Q: The target is a TetR family transcriptional regulator from the Rhizobium/Agrobacterium group, and the binder is a 91-residue minibinder.

Target: MIMKKAQVSRRSQIERTAETQSVLIQAAVRLLATAGYGKTTTQSIAKEAGVTTGALHHHFPTKDDLMLAVLDQSAITVEAKLEAENAMPFTGKASIRDVVDHLWQIYGQPDYWAVWEIIIGTRVDAGVHQRVLEHRAQSMANVMLPWLKRVDSLTGSVTRSDAAEIFEFMLITIRGLSLERFMDKDPAYFERHLSMLADFVSFRLQSLEQQLAHQETKL

Starting design: DDSDDDTGLTPEERKAKQARRKKKRVKASAAVVKVKRELGDLPEPILVAKMVAILRGFKMTKEDAQKALIAAAYTTGSWYLLDGLFEELAQ

A model of the two together, with the target as the first chain:
Amino acid sequence: MIMKKAQVSRRSQIERTAETQSVLIQAAVRLLATAGYGKTTTQSIAKEAGVTTGALHHHFPTKDDLMLAVLDQSAITVEAKLEAENAMPFTGKASIRDVVDHLWQIYGQPDYWAVWEIIIGTRVDAGVHQRVLEHRAQSMANVMLPWLKRVDSLTGSVTRSDAAEIFEFMLITIRGLSLERFMDKDPAYFERHLSMLADFVSFRLQSLEQQLAHQETKL
Amino acid sequence: DDSDDDTGLTPEERKAKQARRKKKRVKASAAVVKVKRELGDLPEPILVAKMVAILRGFKMTKEDAQKALIAAAYTTGSWYLLDGLFEELAQ
Repeated sequence: MIMKKAQVSRRSQIERTAETQSVLIQAAVRLLATAGYGKTTTQSIAKEAGVTTGALHHHFPTKDDLMLAVLDQSAITVEAKLEAENAMPFTGKASIRDVVDHLWQIYGQPDYWAVWEIIIGTRVDAGVHQRVLEHRAQSMANVMLPWLKRVDSLTGSVTRSDAAEIFEFMLITIRGLSLERFMDKDPAYFERHLSMLADFVSFRLQSLEQQLAHQETKL
Repeated sequence: DDSDDDTGLTPEERKAKQARRKKKRVKASAAVVKVKRELGDLPEPILVAKMVAILRGFKMTKEDAQKALIAAAYTTGSWYLLDGLFEELAQ
């Protein structure tokens, strides 16, 4: 009886801490994505989350700590979405357009823009900037490795460096396209550019395969 | 709206996952810093051997070493490092 009350209290405290951190991170994401890094303060985040600034600082002593927590939660969300889509069959039915659409659904989401606000907004503080760059490099590694394994299983005619470069090109293009959301573009605008990206990547892969085939016939 | 609650993870499991991610990030960051410091004007064969030695010195799993290589290549803009080295780190 006494032991059960202590266990319930301890588990409840852990759950409440996680809930408060989650609410603060979600509030930060909303404000970053809508108001930008400069207008997103610990005071505005606490207000948006419905907690005191004292409660915020208990969980995240500095704005930088909260920004890094946003980056980490975003990485977890991206990996979860990527893993769910990895359950789709990797038969000859998956197209390059399907890959582009998958990446767009992950990196083109309006709330993902919070990540770019953090990257841009923190660039002028060398200490924070280095921590953000380190986090970004790890995030890239976590999503790139499944891509490299997937390409390796689909074709043996594309090098790992070419596959990595193609993946990075898709993400760079999707980042640029996601910026166009602030320009009041119609859904057809995004559809056209996603289609063009898929066509370009398909052409690039075909070109690389032809180059390898010519090299083999010369040997 | 439970964006913080992963359908497959309890709060304790999520905290443990975050701690492991942080530990791996610290290890990967140390590897990238050391690679960046050594990348300079070294000839490519020496750079390759040095990269393998650096990453193996961090006593990582093969997947974590492959991720560290990807992170280093991304940071330096040197995707060519993946060709030939990826399998070396896996084994």

How does the binder sit?

A: All structures and binding effects here are computed, not measured. On binder helix 3, Ile70 nestles among target Ala141, Met144, Leu145 and Leu148, while Tyr74 lies against target Arg136, Ala137, Met140 and Glu168. On helix 4, Trp79 contacts target Met144 and hydrogen-bonds to target Glu168, and Asp83 hydrogen-bonds to the backbone of target Arg160 and Ser161. From helix 1, Arg21 and Arg25 form salt bridges with target Asp72.

Q: What does p.Arg25Tyr/p.Ile70Tyr do to the binder?

A: It is predicted to impair binding. Both helix 1 arginine bridges to target Asp72 disappear, and binder position 70 loses target Met144. Either substitution could be responsible.

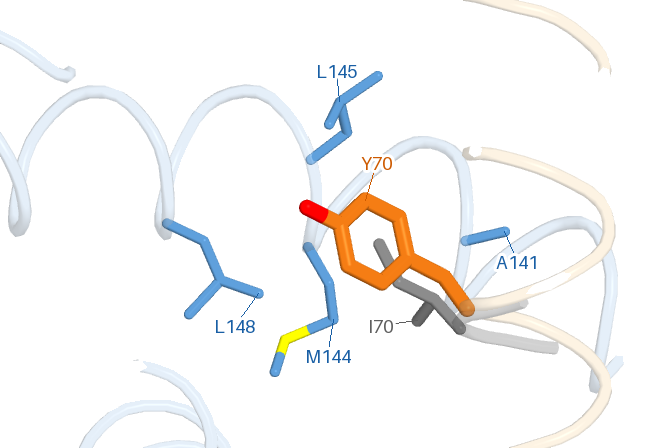
Binder p.Ile70Tyr, with the old side chain gray, the new one orange, and target Ala141, Met144, Leu145 and Leu148 blue. Only one of the repeated predictions is pictured each time, with dashes for its possible hydrogen bonds; the text goes by what most predictions agree on, which may be fewer bonds.

Q: And p.Lys24Thr/p.Ala71Ile?

A: Predicted binding is about the same. Binder Thr24 reaches target Gln138, and the larger Ile71 adds target Gln138 and Ala141. The extra contact brings no evident benefit, so the starting design remains the running best.

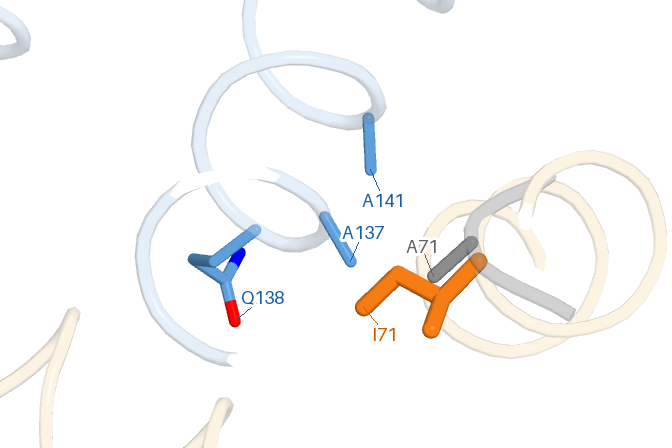
Binder p.Ala71Ile beside target Ala137, Gln138 and Ala141.

Q: What about p.Ile70Tyr alone?

A: The calculation strongly disfavors it. Tyrosine trades target Leu145 and Leu148 for Met140, and binder Trp79 loses target Met144 and its hydrogen bond to Glu168. The long, polar-tipped ring probably fits this hydrophobic patch poorly and disturbs its neighbor.

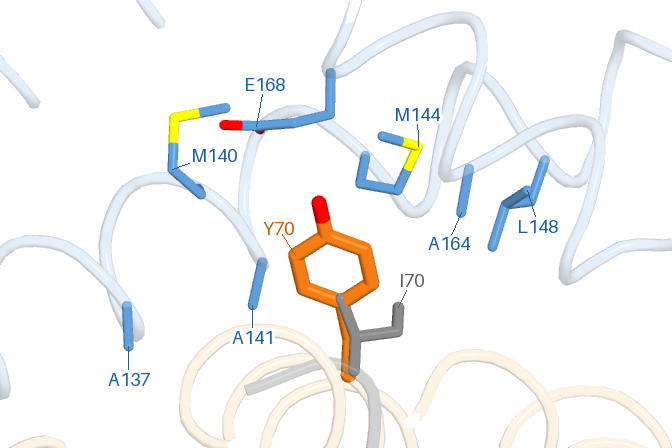
Binder p.Ile70Tyr among target Met140, Ala141, Met144 and Leu148.

Q: How does p.Lys67His/p.Tyr74Leu fare?

A: It is predicted to impair binding greatly. The variant removes a lysine that hydrogen-bonds to target Asn142 and a ring that spans target Arg136, Ala137, Met140 and Glu168. The binder cannot be placed reliably, so its new contacts are unknown.

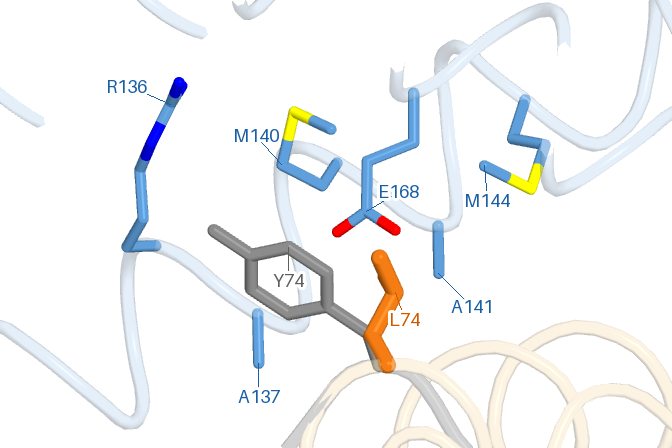
Binder p.Tyr74Leu with target Arg136, Ala137, Met140 and Glu168.

Q: And p.Ile70Asn/p.Leu82Tyr?

A: This variant is disfavored. Polar Asn70 keeps only target Ala141, and the binder shifts, although its Tyr82 gains target Leu148 and a backbone hydrogen bond with target Ser161. Lost hydrophobic contact at position 70 is a plausible cause, but it is not isolated.

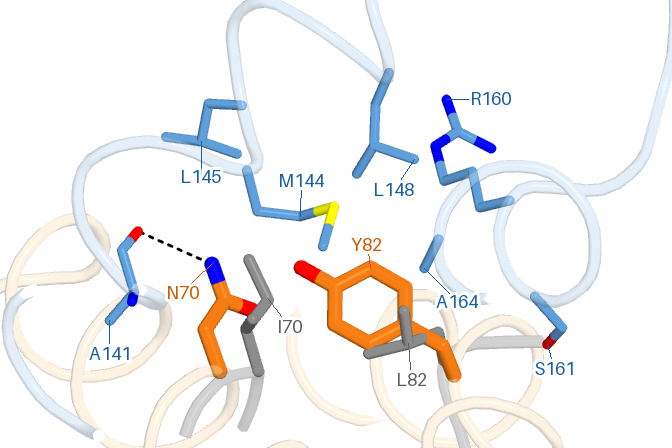
Binder p.Ile70Asn/p.Leu82Tyr near target Ala141, Leu148, Arg160 and Ser161.

Q: What happens with p.Tyr80Pro/p.Asp83Lys?

A: The pair is predicted to impair binding. Binder Lys83 loses the aspartate's hydrogen bonds to target Arg160 and Ser161. These begin a helix, where exposed backbone NH groups generally suit a carboxylate. Binder Pro80 only grazes target Ser161, as the tyrosine does, but may also strain helix 4.

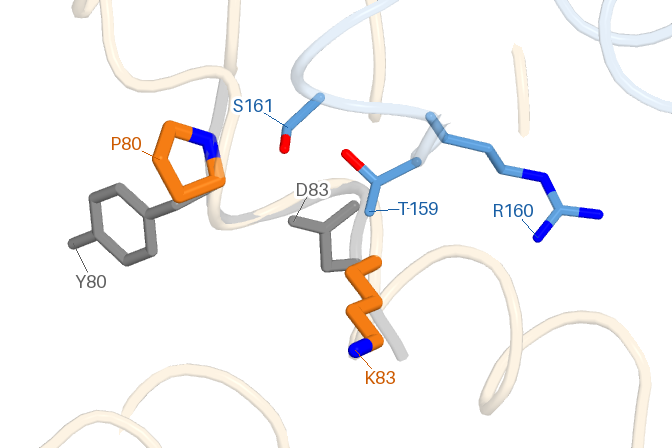
Binder p.Tyr80Pro/p.Asp83Lys beside target Thr159, Arg160 and Ser161.

Q: What about p.Arg25Gly/p.Ala71Gln?

A: The calculation is essentially indifferent. Binder Gly25 gives up the bridge to target Asp72, while Gln71 adds contact with target Gln138. Either the bridge matters little or the changes offset each other.

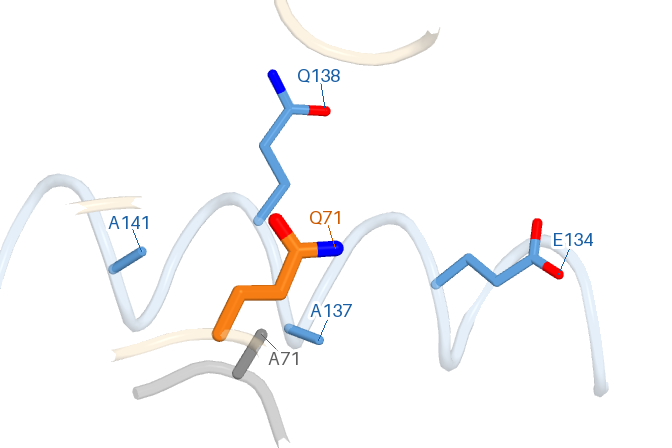
Binder p.Ala71Gln near target Ala137 and Gln138.

Q: And p.Pro11Tyr/p.Val33Ala?

A: Predicted binding hardly moves. Binder position 11 exchanges target Glu15 for Ile14 and Ala18, and position 33 loses a glancing contact with target Glu134. These helix 1 contacts appear peripheral.

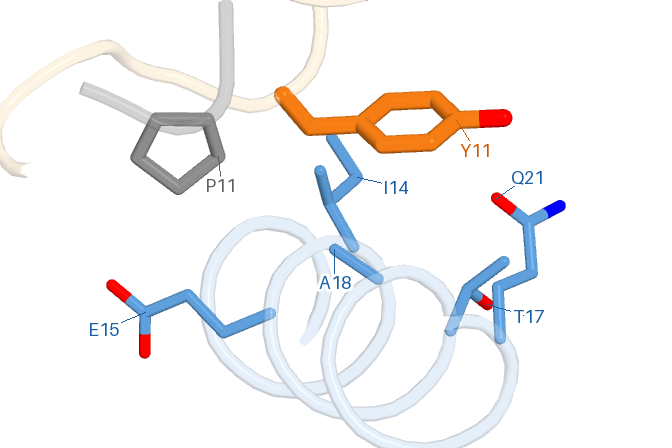
Binder p.Pro11Tyr beside target Ile14, Glu15 and Ala18.

Q: What does p.Asp83His do?

A: It is disfavored by the calculation. Histidine merely brushes target Thr159, with none of the aspartate's hydrogen bonds to target Arg160 and Ser161. Binder Arg21 also loses target Asp72. This single substitution supports the idea that the start of that target helix prefers a small, negatively charged acceptor.

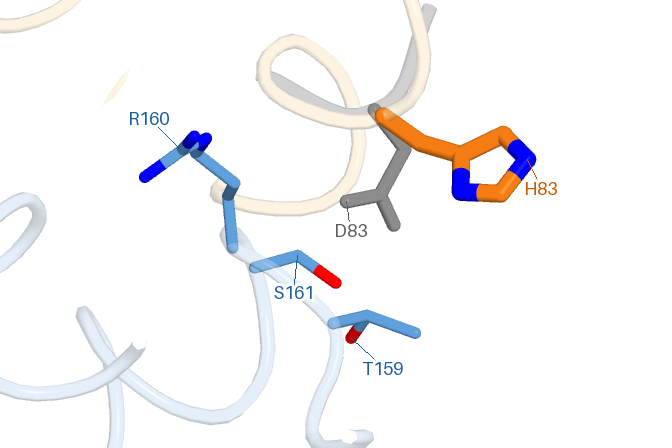
Binder p.Asp83His with target Thr159, Arg160 and Ser161.

Q: How about p.Ser3Asp/p.Arg25Ser?

A: The computed effect is neutral. Binder position 3 has no lasting target contact in either form, and Ser25 loses target Asp72 and His135, only skimming Gln138.

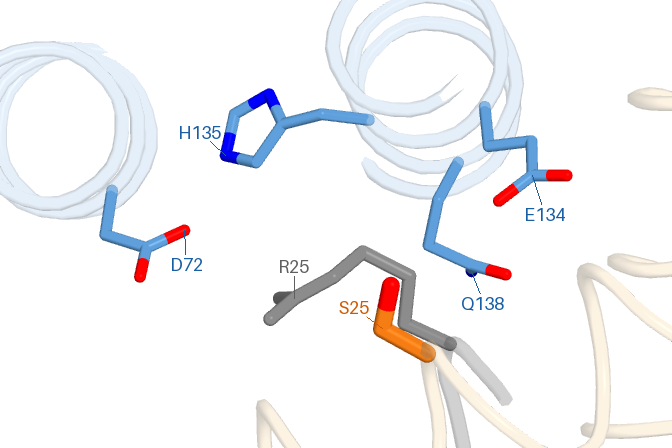
Binder p.Arg25Ser with target Asp72, His135 and Gln138.

Q: And p.Tyr74Leu alone?

A: It is predicted to impair binding. Leucine retains only target Met140, and binder Trp79 loses its hydrogen bond to target Glu168. The aromatic ring seems to supply a reach that hydrophobicity alone cannot replace.

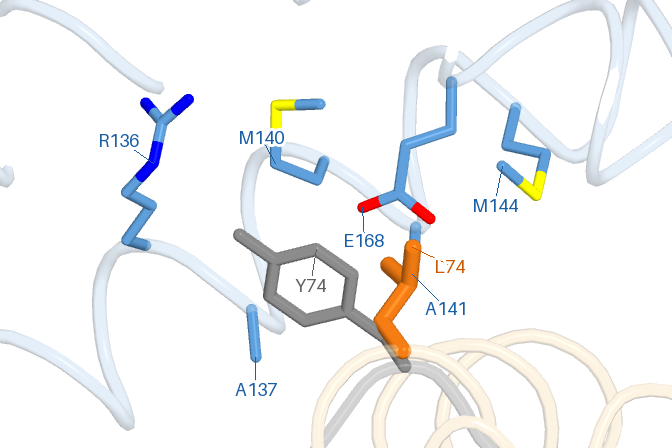
Binder p.Tyr74Leu among target Arg136, Ala137, Met140 and Glu168.

Q: What about p.Arg25Asn?

A: Predicted binding stays level. Asparagine loses the salt bridge and makes only faint contact with target Asp72 and Gln138. With no second substitution to compensate, binder Arg25 looks dispensable.

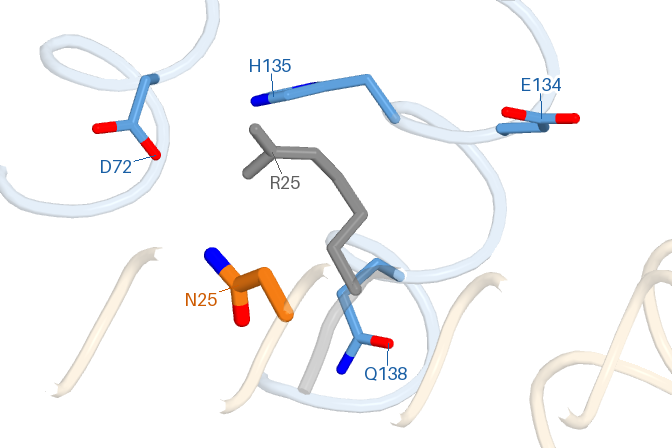
Binder p.Arg25Asn near target Asp72, His135 and Gln138.

Q: How does p.Lys62Glu/p.Tyr80His fare?

A: It is predicted to improve binding and becomes the running best, so both substitutions carry forward. Where binder Tyr80 only grazes target Ser161, His80 makes a backbone hydrogen bond with it, and binder Trp79 gains one too. Helix 4 may therefore seat better. Binder position 62 has no stable target contact before or after, but its charge reversal could still contribute.

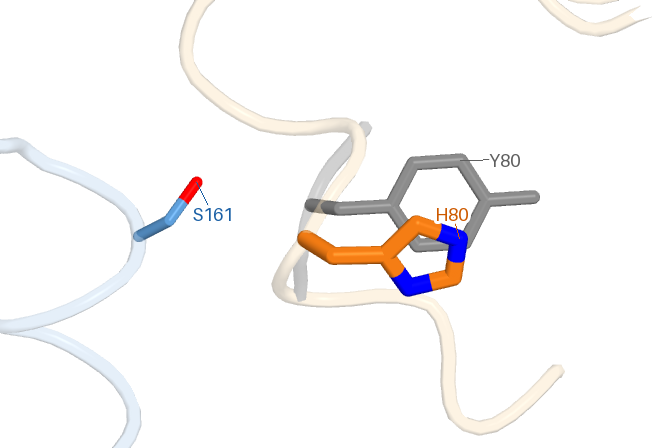
Binder p.Tyr80His beside target Ser161.

Q: On that background, what does p.Trp79Thr/p.Asp83Leu do?

A: The calculation heavily disfavors it. Binder Thr79 still hydrogen-bonds to target Glu168 but loses the indole's contacts with target Met140, Met144, Ala164 and Glu165. Binder Leu83 has a backbone hydrogen bond with target Ser161 but cannot reproduce the carboxylate's bonds. Both losses probably matter.

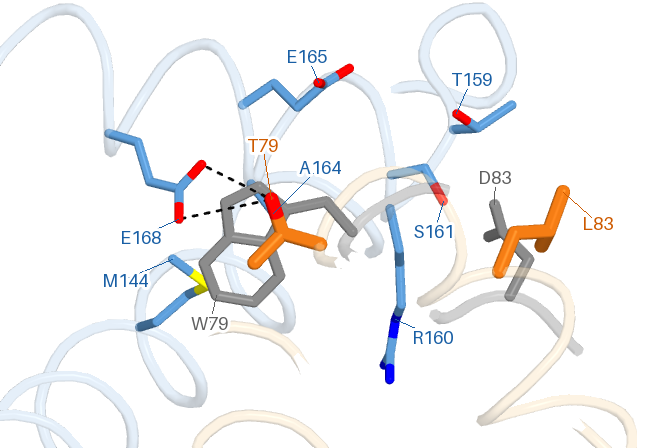
Binder p.Trp79Thr/p.Asp83Leu with target Met144, Arg160, Ser161 and Glu168.

Q: And p.Thr7Ser?

A: It is disfavored. Neither residue in this binder loop holds a contact with the target. Helix 1 loses contacts with target Ile14, Ile76 and Asp72 while other contacts form, but these do not clearly explain the result.

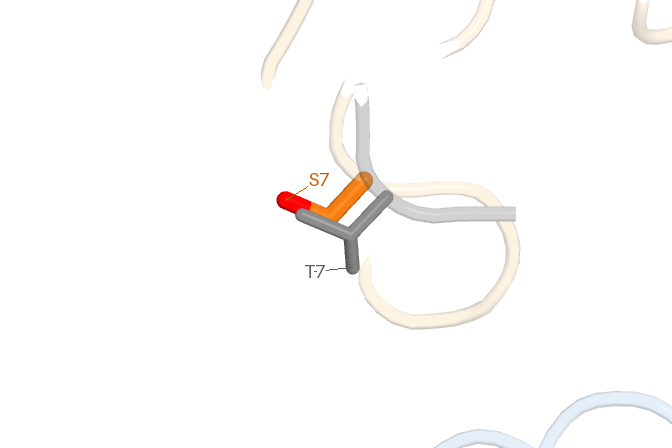
Binder p.Thr7Ser, with the old binder overlaid on the new pose and no target residue near enough to draw.

Q: What about p.Arg25Thr/p.Trp79Gln?

A: A large impairment of binding is predicted. Binder Gln79 touches only target Glu168, without the hydrogen bond, and Thr25 loses the bridge to target Asp72. Since other small residues are tolerated at position 25, losing the broad tryptophan ring is the likelier cause.

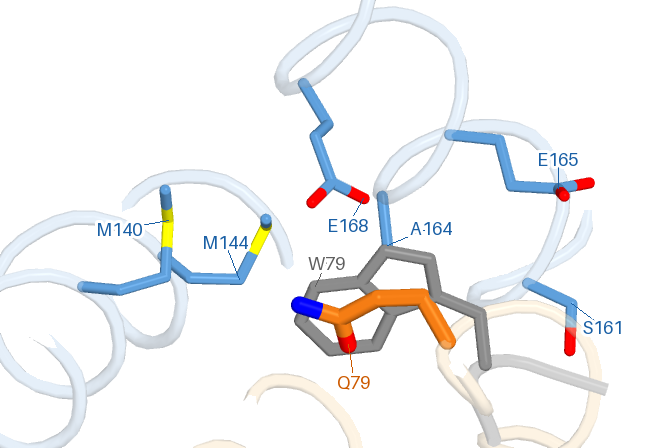
Binder p.Trp79Gln among target Met140, Met144, Ala164 and Glu168.

Q: What does p.Leu39Glu do?

A: It is strongly favored by the calculation and is carried into the running best. Neither side chain at this binder loop position contacts the target steadily. Elsewhere, binder Lys22 gains a bridge to target Asp72 and Val26 meets target Glu134 and Gln138, while contacts with target Ile14, Glu15 and Ile76 lapse. Glutamate may suit the loop better or reposition helix 1, but direct contacts do not explain the gain.

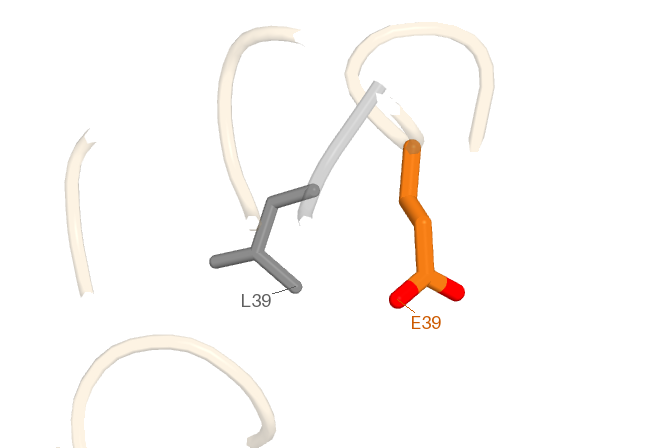
Binder p.Leu39Glu, with no target residue near enough to draw.

Q: And p.Glu63Met/p.Ile70Tyr?

A: This variant is predicted to impair binding severely. Binder Met63 keeps little of the glutamate's contact with target Leu145. Binder Tyr70 again leaves target Leu145 and Leu148, and Trp79 again loses target Met144 and the Glu168 hydrogen bond. The resemblance to p.Ile70Tyr alone points to the tyrosine.

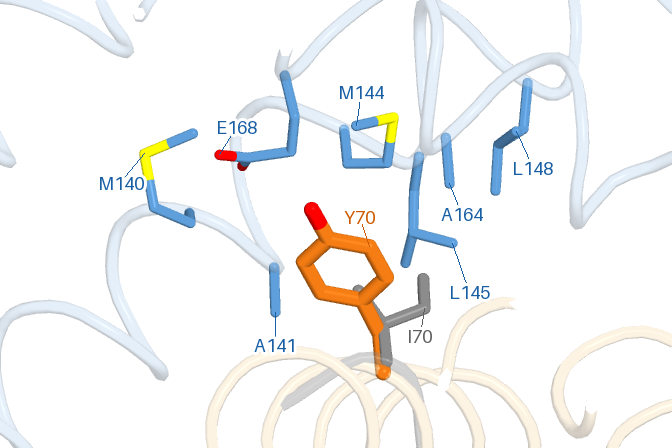
Binder p.Ile70Tyr with target Met140, Met144, Leu145 and Leu148.

Q: Which design is best overall?

A: The calculation favors p.Leu39Glu/p.Lys62Glu/p.Tyr80His, by a wide margin over the start, and its interface is modelled with confidence.

Final design: DDSDDDTGLTPEERKAKQARRKKKRVKASAAVVKVKREEGDLPEPILVAKMVAILRGFKMTEEDAQKALIAAAYTTGSWHLLDGLFEELAQ

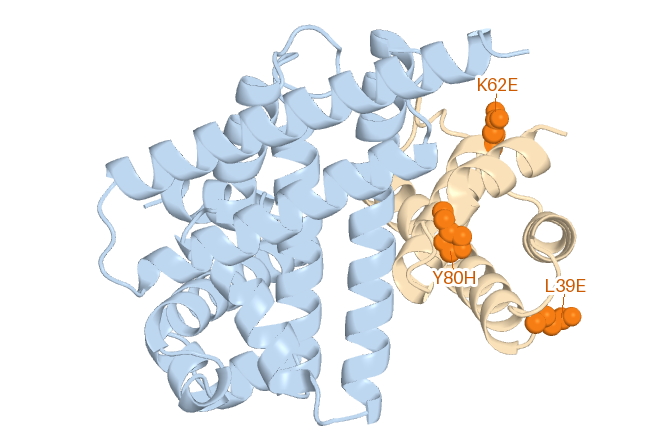
The whole final complex, with the target pale blue, the binder pale orange and the substituted side chains as orange spheres.

Q: What does this target want from a binder?

A: The predictions favor an interface carried by binder helices 3 and 4. They prefer a branched hydrophobic Ile70 against target Met144, Leu145 and Leu148, broad aromatic Tyr74 and Trp79 around target Met140, Met144 and Glu168, and the Asp83 carboxylate at the backbone of target Arg160 and Ser161. They also favor binder Glu39, and Glu62 together with His80, while binder position 25 tolerates several small residues.

They argue against tyrosine at binder position 70, leucine at 74 and histidine at 83. On the less direct evidence of paired substitutions, they also discourage asparagine at 70, smaller polar residues at 79, and lysine or leucine at 83.